User: How does a small helical binder cover a surface that mixes greasy and aromatic side chains with polar groups, spread over helices, strands and loops? My target is the regulatory protein ArsR from Fluviicola.

Target: MGAKKKHIFKHETNRNAELGLIVSASARIEILEYLDNHQIMNIPMLEQFIPLHKKTLNHHVSLIERCGLIKGYYLGNTYFWSKNEDMLEEWDKIRWSFTT

Starting minibinder: MKLPLDSIAQFYVSMYEEAANEVLRTGDVSEEALKVLSLLKSNALENIRKSSLYSKEAEDEFNAYAREVERKLEKLMQ

Advisor: It has to bury nonpolar surface without crowding it or stranding polar groups away from water. All structures and binding outcomes here are computed, and none comes from an assay.

On the binder's first helix, F11, Y12 and M15 surround target M45, while A19, E22 and V23 meet target L75. On its second, V36 rests against target I40, Y73, L75 and F80, and K35 forms a salt bridge with target E85.

User: Take that as the working design. Would swapping it for the V23L+N43Q mutant improve binding?

Advisor: No, a predicted setback. Binder position 23 stays against target L75. The longer amide at 43 exchanges glancing contacts for packing and a backbone hydrogen bond with target H38. These contacts don't explain the decline, and neither substitution can be singled out.

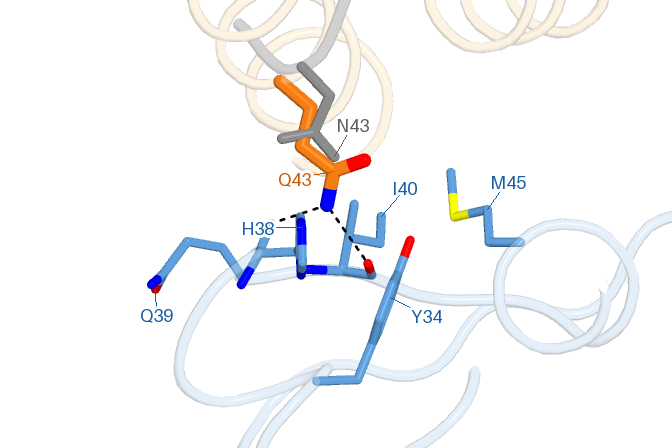
N43Q beside target Y34, H38, Q39, I40 and M45, with the old side chain gray, the new one orange and target residues blue. The close-ups each come from a single predicted structure, whose polar contacts are dashed; only those that persist from model to model count as bonds in the text.

User: What verdict would you give L40Q?

Advisor: Neutral; predicted binding is about flat, so the working design keeps leucine. On the second helix, L40 touches target M45 and F80, and glutamine retains only the methionine contact. Its methylene groups may partly stand in for leucine.

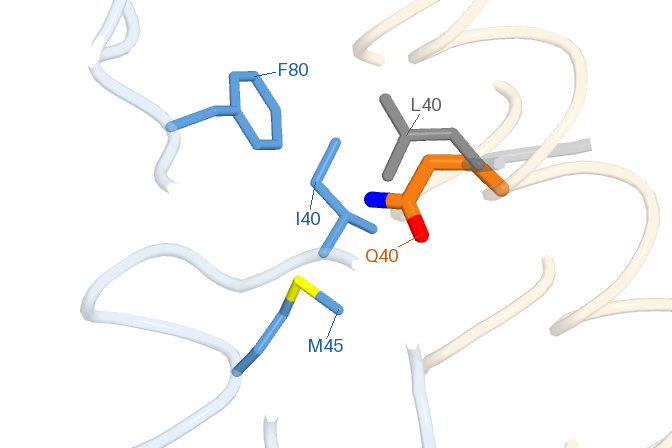
L40Q near target I40, M45 and F80.

User: Can A33W+L39E out-bind the working design?

Advisor: No, it is predicted to fall far short. Originally, A33 grazes target L75 and L39 lies against target Q39 and I40. The mutant adds bulk and charge to the second helix and cannot be placed reliably. Either substitution could be responsible.

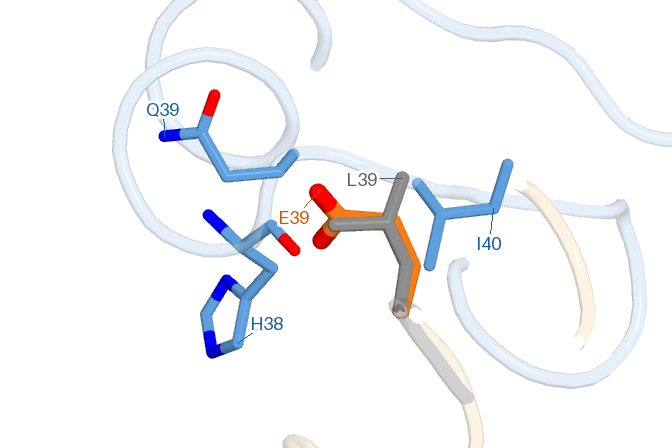
L39E, overlaid on the working design's pose, with target H38, Q39 and I40.

User: Explain what A33W alone does to binding.

Advisor: It severely impairs predicted binding, again leaving no dependable bound arrangement. The space beside target L75 probably cannot hold an indole ring. This substitution suffices for a large loss, so the effect of L39E remains unknown.

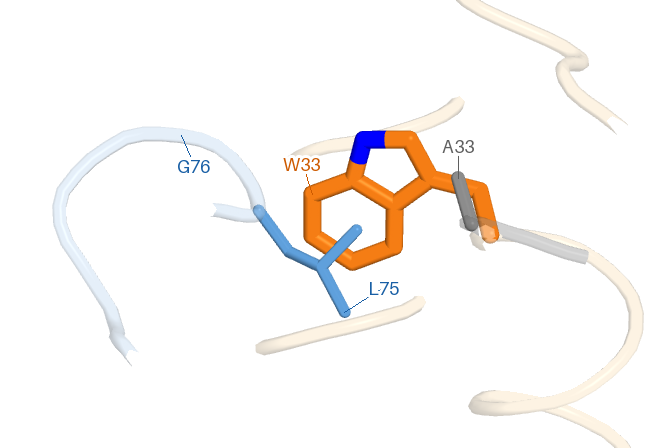
A33W beside target L75 and G76.

User: Would M15H+E32V tighten or loosen the grip?

Advisor: Loosen it, the predictions say. Histidine keeps methionine's contacts with target N42, M45 and F80 and adds a hydrogen bond to that asparagine. Valine, like glutamate, touches target Y73. Burying a polar ring may cost more than the bond repays, but the valine could also be at fault.

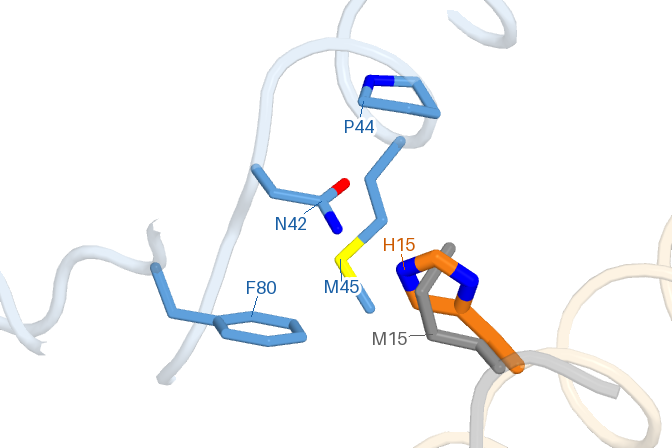
M15H among target N42, P44, M45 and F80.

User: Would switching to F11L+A33W be an improvement?

Advisor: No, a large computed setback. F11 normally rests on target P44, M45 and Q48, but the mutant's placement is too uncertain to assign contacts. Since A33W is so damaging alone, this says little about leucine at binder position 11.

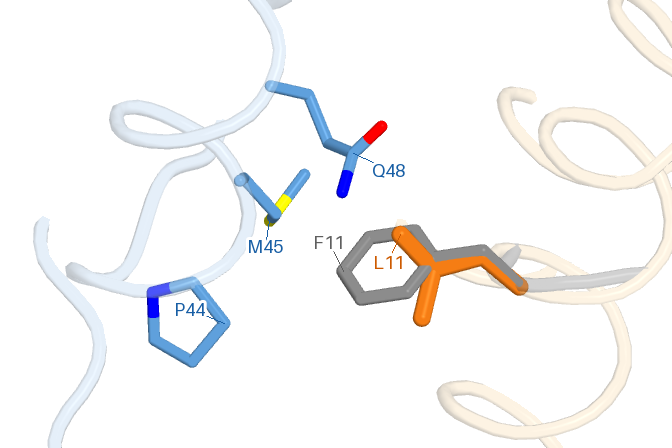
F11L, overlaid on the working design's pose, with target P44, M45 and Q48.

User: What is your verdict on Y12W+K35I?

Advisor: Neutral; expected binding hardly moves, and the working design stands. Tryptophan gives up tyrosine's hydrogen bond to target Y34 and its contact with target F49, lying against target H38 and M45. Isoleucine forfeits the salt bridge to target E85. The larger ring might offset these losses.

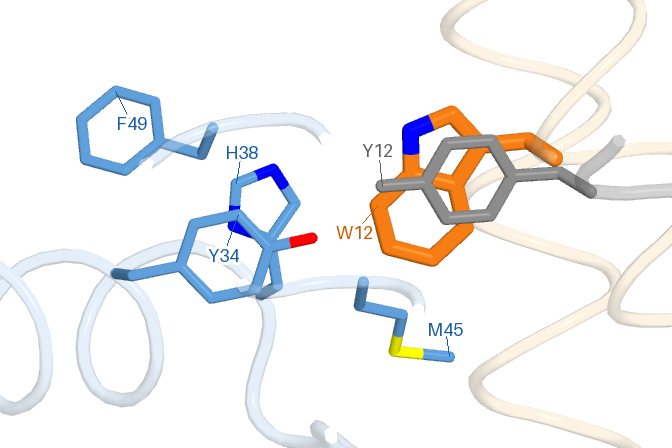
Y12W with target Y34, H38, M45 and F49.

User: Can S42I out-bind the working design?

Advisor: Yes, by a wide predicted margin, and it becomes the working design. Serine at this second-helix position has no lasting target contact, and isoleucine only brushes target Q39. Elsewhere, E32 gains a hydrogen bond to the backbone of target Y74 and K35 settles against target Y73, while E22 leaves target G76. So light a touch hardly explains the gain; the helix may be seated better overall.

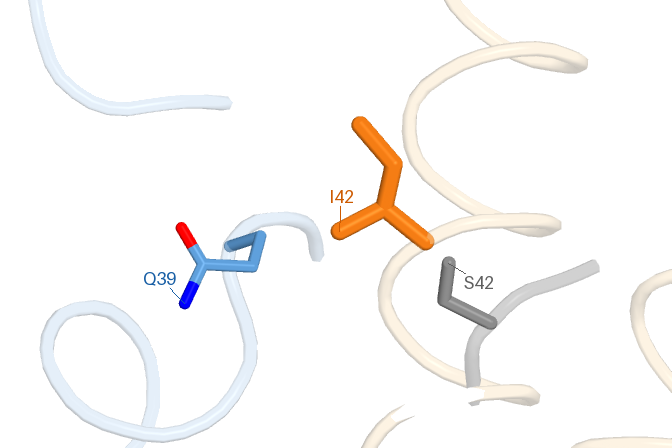
S42I next to target Q39.

User: What does A33V do to binding?

Advisor: It sharply impairs modelled binding. Both side chains contact target L75, but with valine, E32 loses its bond to target Y74 and K35 leaves target Y73. Together with the tryptophan result, this suggests that even modest extra bulk displaces the second helix.

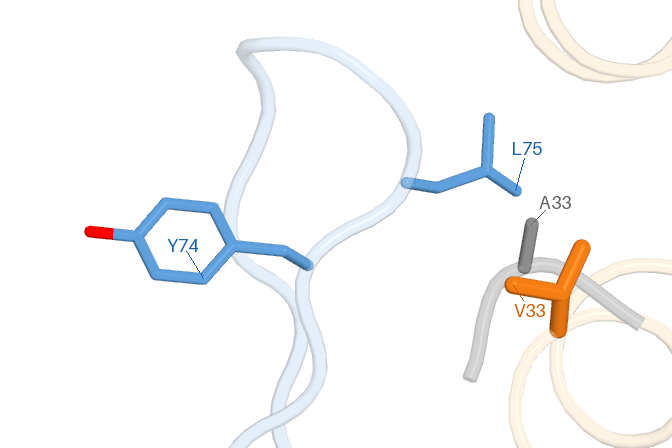
A33V beside target Y74 and L75.

User: Would M15N+A33F tighten or loosen the hold?

Advisor: Loosen it greatly, by prediction, with no trustworthy docked structure. Asparagine puts a short polar group where M15 meets target M45 and F80, and phenylalanine adds a ring where A33 meets target L75. Crowding fits the other mutants at binder position 33, though both substitutions may contribute.

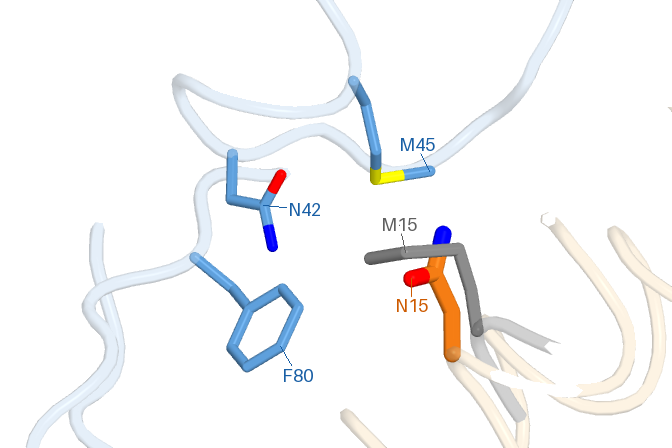
M15N near target N42, M45 and F80.

User: Would adopting K35R improve the working design?

Advisor: No, a major predicted setback. Lysine lies along target Y73 and pairs with target E85, whereas arginine trades both for a hydrogen bond to target S82. The bond from E32 to target Y74 also disappears. Charge is conserved, so side-chain shape probably matters.

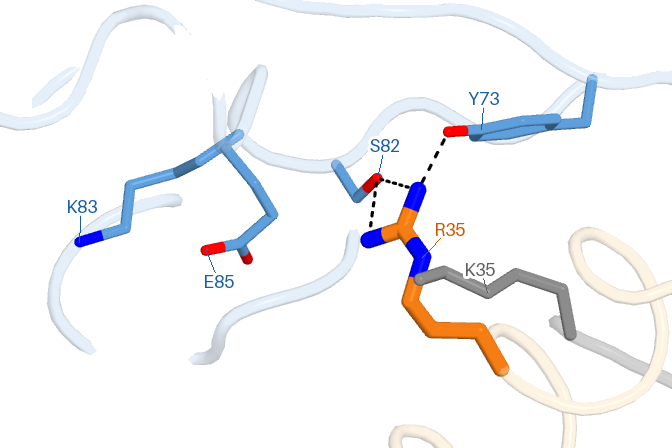
K35R with target Y73, S82, K83 and E85.

User: How would you judge V36K?

Advisor: Strongly unfavourable; computed binding drops steeply. Valine nestles among target I40, Y73, L75 and F80, and the mutant has no reliable placement. Lysine likely forces a long, charged side chain into a nonpolar patch.

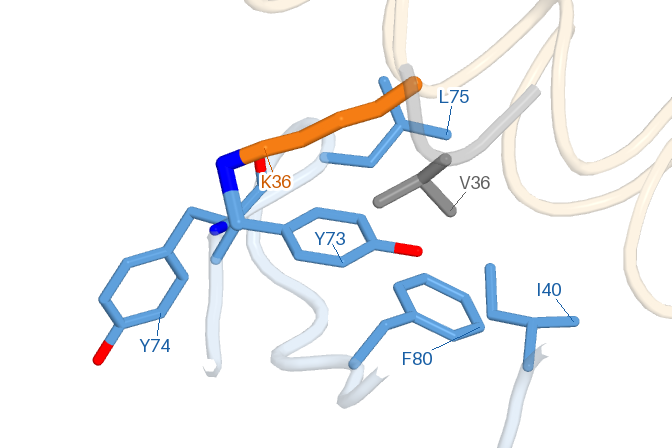
V36K among target I40, Y73, Y74, L75 and F80.

User: Can Y12K beat the working design?

Advisor: No, its predicted binding falls short. Lysine still hydrogen-bonds to target Y34 and touches target M45, but loses the ring's contact with target H38. The salt bridge from K35 to target E85 goes too. As the tryptophan-containing mutant holds level, aromatic surface may matter more here than the hydrogen bond.

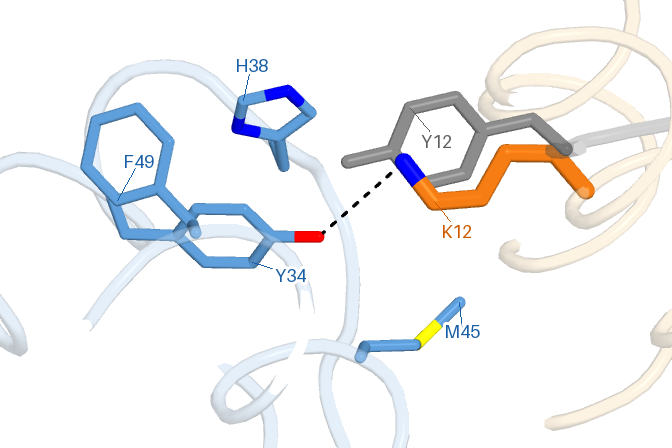
Y12K with target Y34, H38, M45 and F49.

User: Explain the effect of V23F+E46Y.

Advisor: It greatly impairs expected binding. In the working design, V23 touches target L75 and E46 hydrogen-bonds to target Q39; the mutant's contacts are uncertain. Crowding by either ring or loss of that bond is plausible, but the two substitutions cannot be separated.

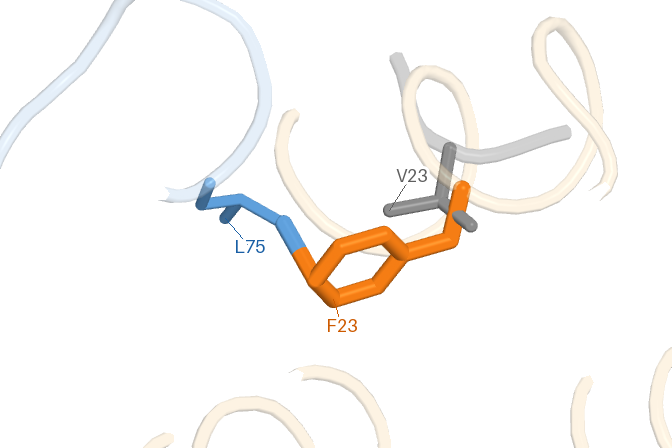
V23F beside target L75.

User: Does N43H tighten or loosen the grip?

Advisor: It is predicted to loosen it. Histidine keeps asparagine's contact with target H38 and adds a hydrogen bond to that residue's backbone. Farther along the helix, however, E32 loses its bond to target Y74 and K35 leaves target Y73. The local gain may come at the expense of the helix's overall fit.

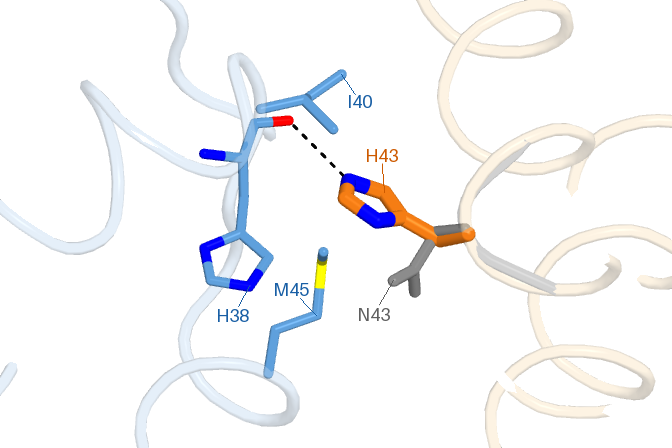
N43H, with the old binder overlaid on the new pose, near target H38, I40 and M45.

User: Would swapping in E32S improve binding?

Advisor: Yes, a predicted improvement, and it joins S42I in the working design. Serine, like glutamate, touches target Y73 and hydrogen-bonds to the backbone of target Y74. The unchanged contacts leave the gain unexplained, though a small neutral group may be cheaper to remove from water.

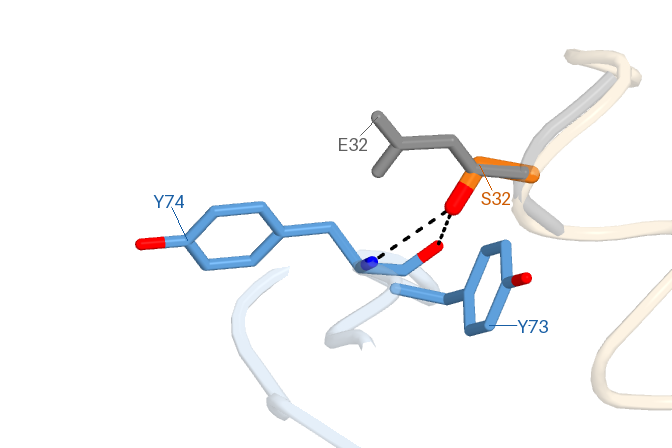
E32S beside target Y73 and Y74.

User: What verdict does L40Q+L73V get?

Advisor: Favourable; modelled binding goes up, and both are kept. Glutamine stays against target I40 and M45 but releases target F80, while A19 and A33 lose their packing against target L75. Binder position 73, on the third helix, has no stable target contact before or after. The contacts don't account for the gain. L40Q alone is neutral in the starting design, but that background differs, so neither substitution earns sole credit.

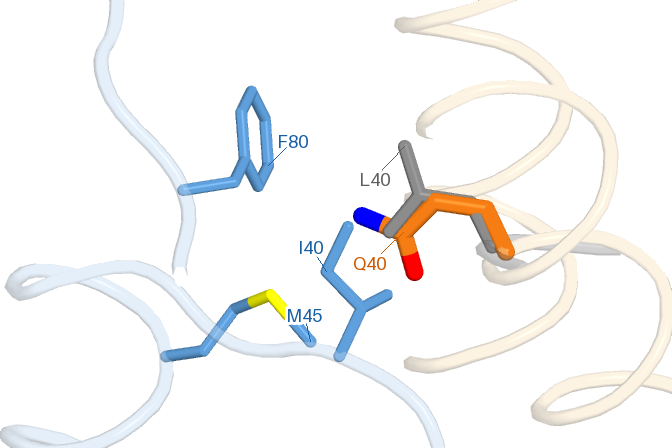
L40Q alongside target I40, M45 and F80.

User: Which design ranks highest overall?

Advisor: The E32S+L40Q+S42I+L73V mutant, which has a confidently modelled interface and is predicted to bind far better than the start.

Its sequence: MKLPLDSIAQFYVSMYEEAANEVLRTGDVSESALKVLSLQKINALENIRKSSLYSKEAEDEFNAYAREVERKVEKLMQ

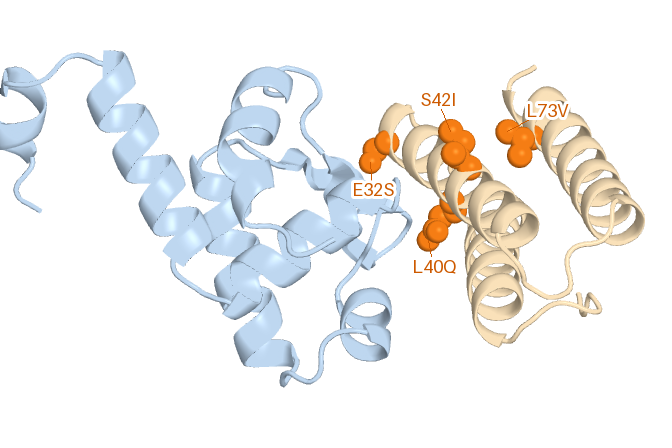
The final complex, with the target pale blue, the binder pale orange and side chains that differ from the start as orange spheres.

User: What does this target want from a binder?

Advisor: The predictions favour a nonpolar core with polar edges. On the first helix, F11, an aromatic residue at 12 and M15 enclose target M45. On the second, compact, uncharged V36 covers target I40, L75 and F80. Toward one end, serine at 32 bonds to the backbone of target Y74 and lysine at 35 lies along target Y73. Toward the other, L39, isoleucine at 42 and asparagine at 43 engage the loop around target Q39. Binder position 40 accepts leucine or glutamine.

The predictions argue against enlarging A33, placing lysine at binder positions 12 or 36, and treating arginine as interchangeable with K35. An added hydrogen bond is no guarantee either: mutants that gain one through substitution at binder positions 15, 35 or 43 all rank lower.